Mutations in a minibinder directed at a Sporocytophaga ferredoxin

Target, a ferredoxin from Sporocytophaga: MVNQDELIEILSACSVVCKKCAAACLMENNFEKYSICARLNLDCAGITNITGELSVRGSAVLYKQLEVCIEICRLCAEECENHPEIPLCKSCAEICYRCQRDCESYNHQHSI

Starting design, a 66-residue minibinder: GKMTAAELRPEFERRYRGAMARVREHGEKTGNWPLAKQFSDVLKDYKPEQLAEIPELAKEEKRRAS

In silico complex, binder last:
């Protein structure tokens, strides 16, 4: 089970790692290959950040936002797995999958 | 061996300049300058020593799992 503090912590950690992973992807020479990963990581970083803020405020739209957050974390993790040559992508995939699972657990606990 | 930040800086700077040039070229090709700005902003925050921070995140995840 995931409480609010644990959710906020993983959302924040995931957001930070996704920004770093986006930069690492952009540092690679093959822009077309890695720009997709960079964009998904930026999407995930922004979405996890705002989801954490909404959780702190007890926002009325938190549970809809968690659905979006779950989806982007999965998509980002799957894309990061395509780039094992970038060590940061391996770490990013791991934290994005953890974030996805924690968001799913939290959302299920509060679903009606 | 592990290389220090000073030893990594010349290669990092070369790759950073290349990355910034590719971002600008993409903006020129697509006309999507807001995206080019987002990419350049995240590159400006990226530093060589940030790779060392990943072990910390992995340790936190393992701690929570245990």
């Amino acid at each position: 089970m995931v409480n609010q503090d644990e959710l906020i912590e993983i959302l924040s950690a995931c957001s930070v790692v996704c920004k770093k992973c986006a930069a690492a992807c952009l540092m690679e020479n093959n822009f077309e290959k890695y720009s997709i990963c960079a964009r998904l990581n930026l999407d995930c970083a922004g979405i996890t950040n705002i989801t954490g803020e909404l959780s702190v405020r007890g926002s009325a739209v938190l549970y809809k936002q968690l659905e979006v957050c779950i989806e982007i974390c999965r998509l980002c993790a799957e894309e990061c797995e395509n780039h094992p040559e970038i060590p940061l992508c391996k770490s990013c995939a791991e934290i994005c999958y953890r974030c996805q699972r924690d968001c799913e657990s939290y959302n299920h606990q509060h679903s009606i | 061996g592990k290389m220090t930040a000073a030893e990594l800086r010349p290669e990092f700077e070369r790759r950073y300049r290349g990355a910034m040039a590719r971002v600008r070229e993409h903006g020129e090709k697509t006309g999507n300058w807001p995206l080019a700005k987002q990419f350049s902003d995240v590159l400006k925050d990226y530093k060589p020593e940030q790779l060392a921070e990943i072990p910390e995140l992995a340790k936190e995840e393992k701690r929570r799992a245990s």

The site was a largely helical surface of the target. A23, A24, L26, M27, F31 and L42 formed a nonpolar patch, bordered by the basic residues K19, K20 and R39 and by a loop carrying E28 and N29. From helix 1 of the starting binder, F12, Y16 and A19 surrounded target M27, R15 formed a salt bridge with target E28, R22 hydrogen-bonded to the loop, and H26 lay against target F31. From helix 2, F39, V42, L43 and Y46 covered the patch, L35 met target R39, and Q50 and E53 met target K20.

Each round applied one or more mutations to the template, meaning the best design up to that point. All structures and effects on binding were computed from a model's assessment of the predicted interface, and none was measured.

1. Q50F was predicted to bind more tightly than the starting design. The glutamine in helix 2 had rested against target K20, whereas the phenylalanine found no consistent partner on the target. Elsewhere, binder R15 gained contact with target M27, and binder F39 with target S35. The benefit may have come from a small change in how the binder sat, since no contact of the new ring accounted for it. This variant became the template.

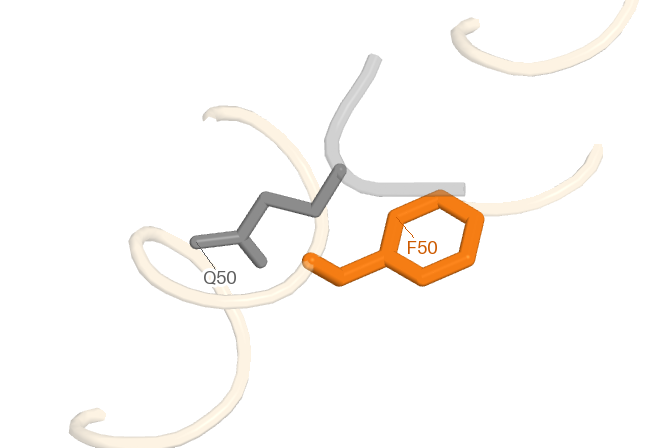
Q50F, with the old binder laid onto the new pose, the old side chain in gray and the new one in orange; target residues are blue in close-ups, but none is near enough to be drawn here. The close-ups each come from a single predicted structure, whose polar contacts are dashed; the description keeps to bonds found in a majority of the models.

2. R22K/Y46D produced a large predicted loss. In helix 1, R22 had hydrogen-bonded to the backbone of target M27 and E28 and to target N29. Lysine still lay against target N29 and F31 but made none of these bonds, consistent with an amine being a poor substitute for the broad, planar guanidinium group. In helix 2, D46 kept the tyrosine's contact with target A23 but brought a charge to a nonpolar surface. Either mutation could have been responsible, and neither was retained.

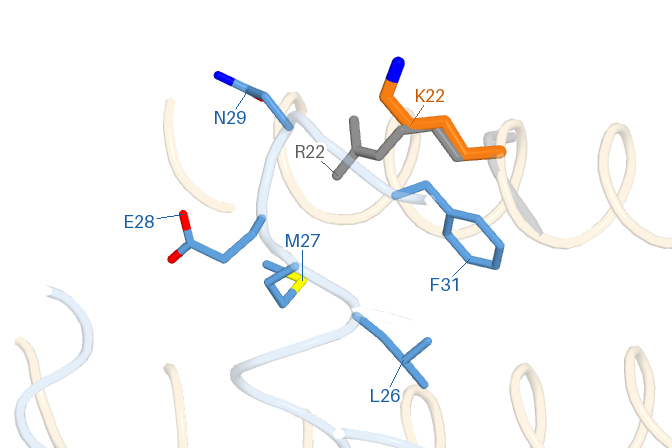
R22K, shown with target L26, M27, E28, N29 and F31.

3. Y16K left computed binding about the same. Like the tyrosine, the lysine in helix 1 contacted target M27, presumably through its aliphatic stem. Binder Y46 picked up target A24 and M27 and binder F50 reached target L88, while binder F39 lost target S35. An aromatic ring therefore seemed dispensable at position 16, although the template kept its tyrosine.

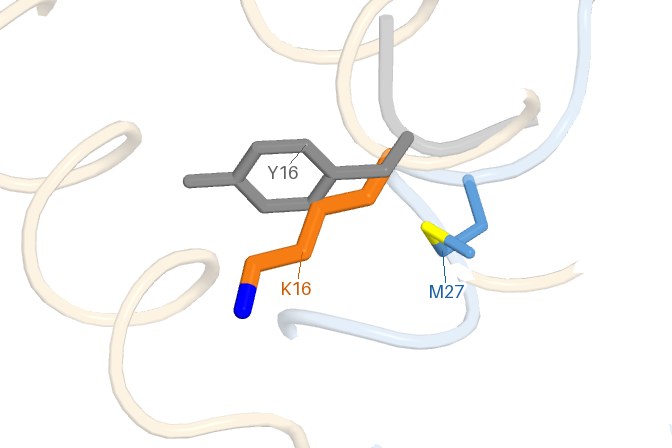
Y16K beside target M27.

4. With V23Q/H26R, the modelled interface deteriorated sharply. Position 23 in helix 1 was marginal in both forms, grazing target F31 as valine and target L26 as glutamine. Binder R26 stayed against target F31 and added a hydrogen bond to target S35. However, binder F39 lost target F31, and binder L43 lost target A23. The longer polar side chains may have disturbed the central packing by more than the new contacts could repay. The pair was discarded.

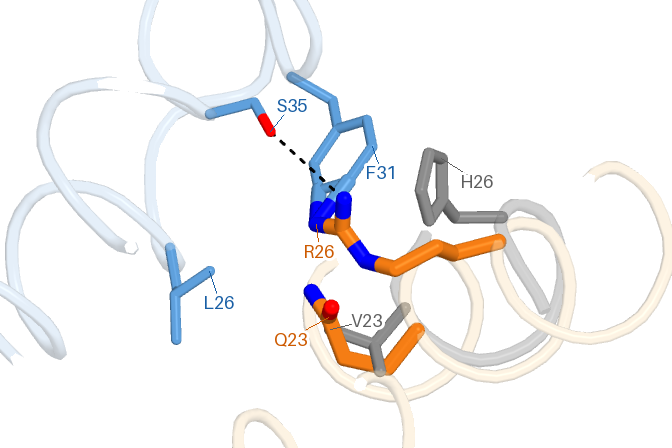
V23Q and H26R, with target L26, F31 and S35.

5. R15Q/L43A was predicted to bind much more weakly and was not kept. In helix 1, R15 had contacted target M27 and formed a salt bridge with target E28, whereas the neutral glutamine only brushed M27. In helix 2, L43 had fitted against target A23, L26 and M27, and alanine retained just a faint contact with A23. A charge pair and central hydrophobic packing disappeared together, so their shares of the loss could not be separated.

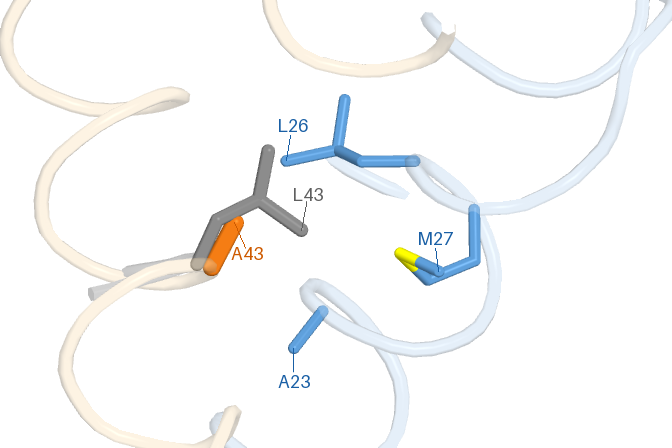
L43A, facing target A23, L26 and M27.

6. The predicted effect of F39I was strongly negative. From helix 2, the phenylalanine had spanned target L26, F31, S35, A38, R39 and L42, of which isoleucine reached only L26. Hydrophobicity alone appeared insufficient here, probably because a shorter, β-branched side chain could not fill the space occupied by the ring. The template was unchanged.

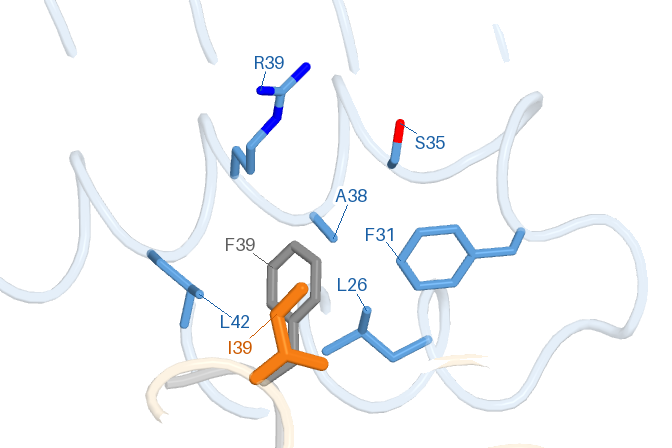
F39I among target L26, F31, S35, A38, R39 and L42.

7. Computed binding fell steeply with F39V. Valine likewise contacted only target L26, giving up the ring's other partners from F31 to L42. A new hydrogen bond from binder R22 to the backbone of target L26 did not make up the difference. The result again suggested a need for reach at position 39, and the mutation was dropped.

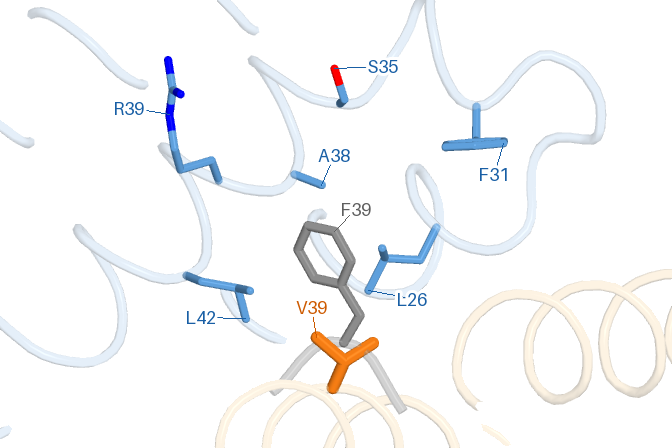
F39V, with target L26, F31, S35, A38, R39 and L42.

8. F39T gave a predicted loss, though a less severe one than isoleucine or valine. Threonine also retained only target L26, while binder F50 gained contact with target A24 and M27. That distant packing may have softened the loss, as the contacts at position 39 did not explain why a polar residue fared better than the similarly shaped valine. The template kept F39.

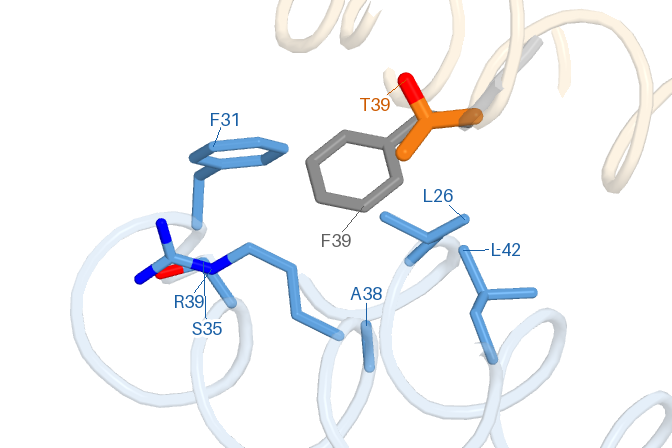
F39T, viewed with target L26, F31, S35, A38, R39 and L42.

9. F12M/F39L was predicted to bind more weakly. Leucine reached target L26 and F31 but none of the ring's other partners. In helix 1, M12 only skimmed target M27, against which F12 had packed. Binder R15 also lost target M27, and binder L43 lost target A23. Despite new contacts from binder V42 and F50, packing had thinned at both mutated positions, so neither could be singled out. The variant was set aside.

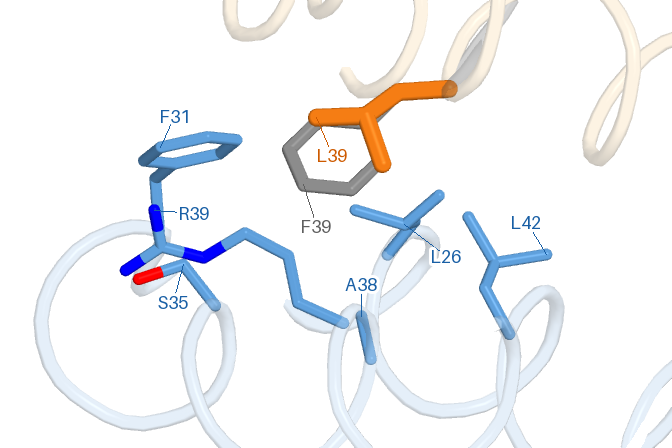
F39L and target L26, F31, S35, A38, R39 and L42.

10. H26Q/Q38E lowered computed binding greatly. In the template, H26 of helix 1 had rested on target F31, and Q38 of helix 2 had only just reached target L42. The variant could not be placed reliably on the target, so its contacts offered no explanation. Loss of ring-to-ring packing at position 26 and the new charge at position 38 were both possible causes. Neither mutation was carried forward.

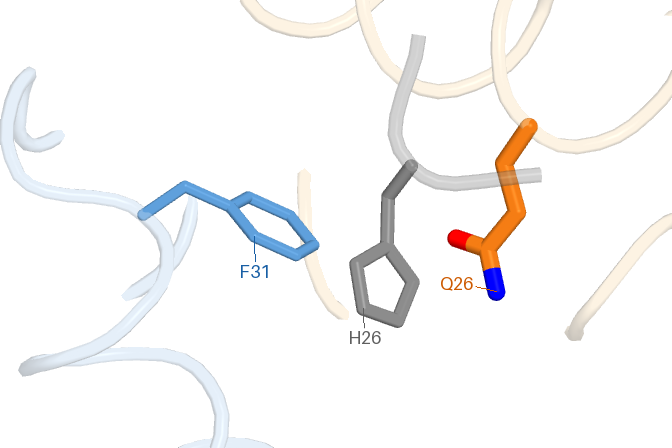
H26Q near target F31, with the variant laid onto the earlier design's pose.

11. With F39M/D45E, the modelled interface improved. Methionine retained target L26, F31 and R39, suggesting that a long, flexible side chain could extend where the branched replacements had not. Further along helix 2, D45 had made no lasting contact, whereas glutamate, one methylene longer, lay against target K19 and formed a salt bridge with it. Binder R22 added a hydrogen bond to the backbone of target N29, and binder F50 settled against target A24 and M27. The gain could be assigned only to the pair, and both mutations joined Q50F in the template.

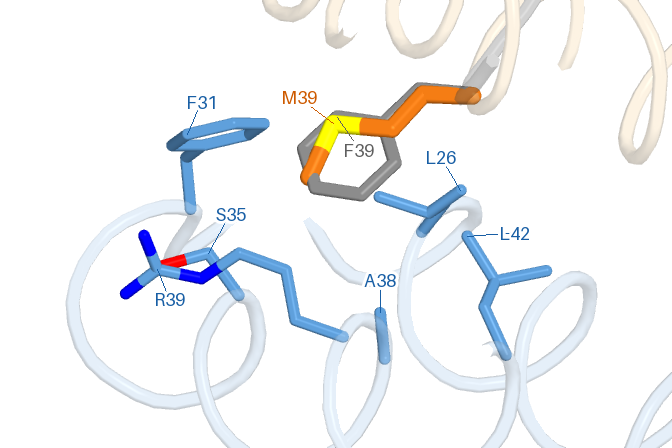
F39M, shown with target L26, F31, S35, A38, R39 and L42.

12. E49D had an essentially neutral predicted effect. In the new template, E49 of helix 2 lay along target K20 and formed a salt bridge with it. The shorter aspartate scarcely reached that lysine, and binder F50 lost target M27. The bridge may have been expendable because binder E53 also paired with K20. The template retained E49.

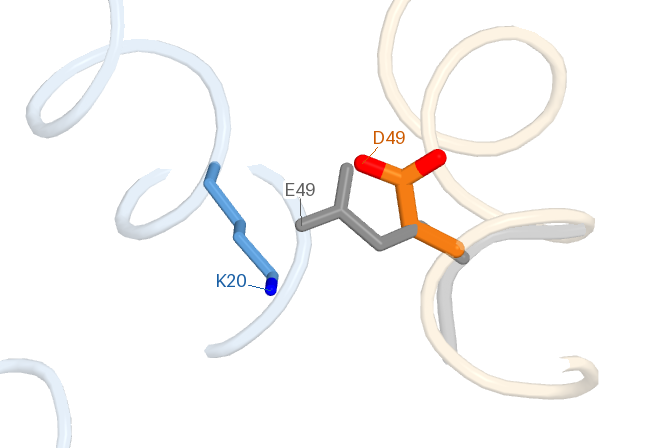
E49D next to target K20.

13. P55A made no appreciable difference to computed binding. Neither proline nor alanine at this helix 3 position engaged the target consistently. Binder E49 and F50 both lost contact with target K20, again suggesting that the E49 salt bridge contributed little. The mutation was not adopted.

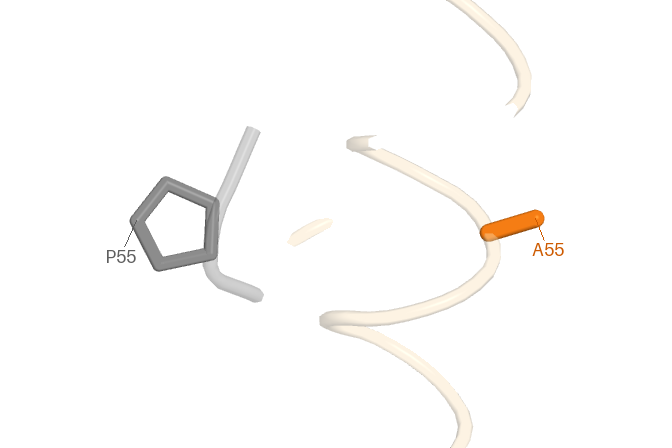
P55A, with the old binder laid onto the new pose and no target residue near enough to be drawn.

14. L43W caused a large predicted loss. The leucine had sat in the middle of the interface against target A23, L26 and M27, and with tryptophan no dependable binding arrangement emerged. The indole was probably too bulky for this closely packed position, although no modelled contacts were available to confirm it. L43 stayed in the template.

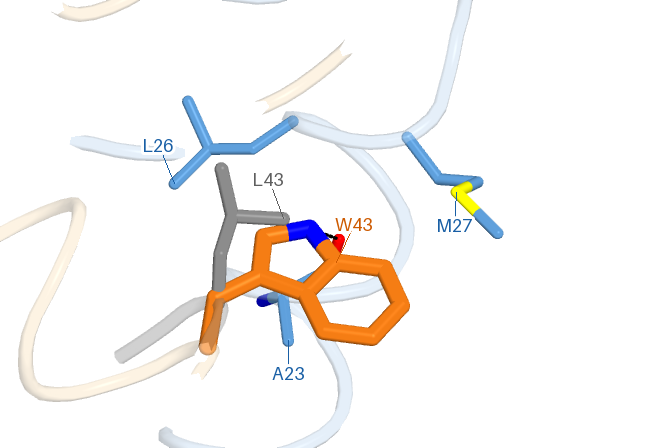
L43W, with target A23, L26 and M27.

15. E45Y was predicted to bind about as tightly as the template. Tyrosine gave up both the packing and the salt bridge with target K19 and formed no stable contact in their place. That bridge therefore appeared nonessential, which cautioned against crediting it alone for the gain in round 11. The template kept E45.

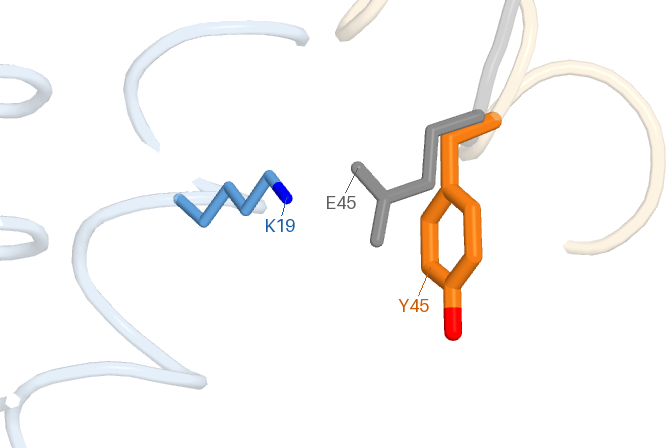
E45Y beside target K19.

16. Computed binding went down with F12L/H26E. Leucine at position 12, like methionine earlier, made only glancing contact with target M27. Binder E26 still met target F31 but placed a carboxylate beside its nonpolar ring. At the other end of the site, target K20 lost its contact with binder F50 and its salt bridge with binder E53. Removal of either helix 1 ring could have contributed, and the pair was rejected.

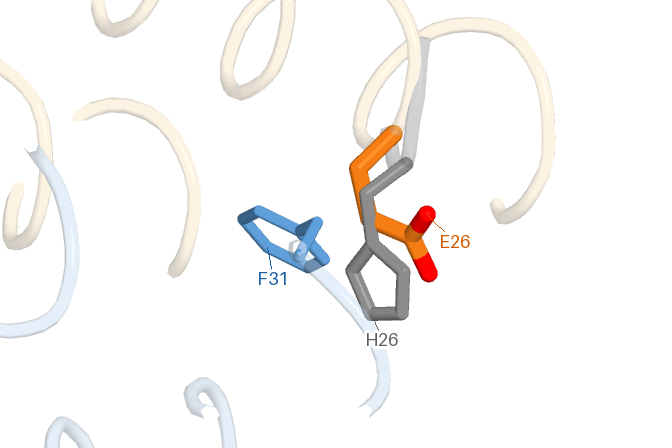
H26E, shown with target F31.

17. H26Y left the modelled interface about as favorable as before. Tyrosine preserved the contact with target F31, while binder F50 lost target M27. This fitted a preference for a ring at position 26, although arginine, glutamine and glutamate had each been tested only alongside a second mutation. The template retained H26.

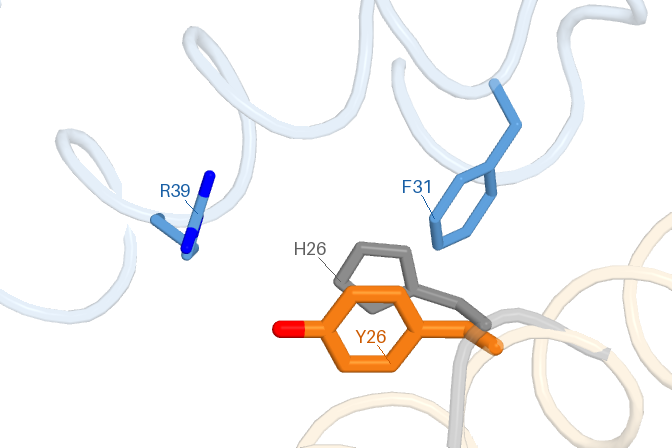
H26Y, with target F31 and R39.

The best design overall was Q50F/F39M/D45E, obtained in round 11. It was predicted to bind far more tightly than the starting design, and its interface was modelled with confidence.

Final design: GKMTAAELRPEFERRYRGAMARVREHGEKTGNWPLAKQMSDVLKEYKPEFLAEIPELAKEEKRRAS

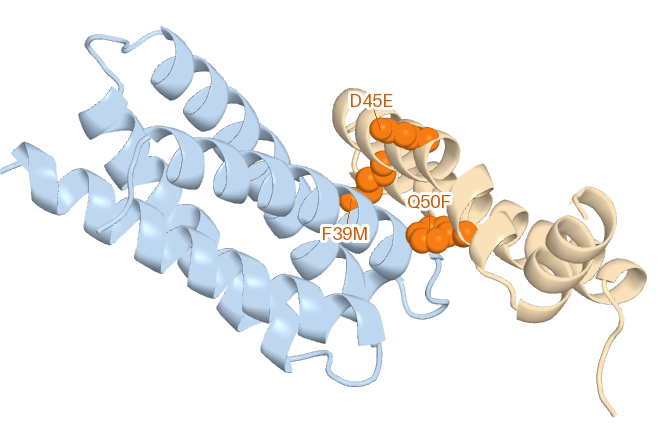
The whole final complex, with the target in pale blue, the binder in pale orange and the side chains that differ from the start as orange spheres.

Taken together, the predictions favored a binder that covered the nonpolar patch around target A23, L26, M27 and F31 with closely fitting side chains. On binder helix 2, this meant leucine at 43, phenylalanine rather than glutamine at 50, and a far-reaching hydrophobic residue at 39, either phenylalanine or the methionine tested together with E45. V42 and Y46 completed that surface. On helix 1, the favored set was F12 and R15 beside target M27, R22 bonding to the target loop, and histidine or tyrosine at 26 against target F31, though the evidence against alternatives came from paired mutations. Binder position 16 accepted lysine, and position 55 accepted alanine. Glutamates at binder 45, 49 and 53 complemented target K19 and K20, but the bridge from either 45 or 49 could be removed at little predicted cost. The predictions disfavored β-branched residues at 39 and tryptophan at 43, as well as combinations that truncated L43, replaced R22 and Y46, or removed the rings at 12 or 26.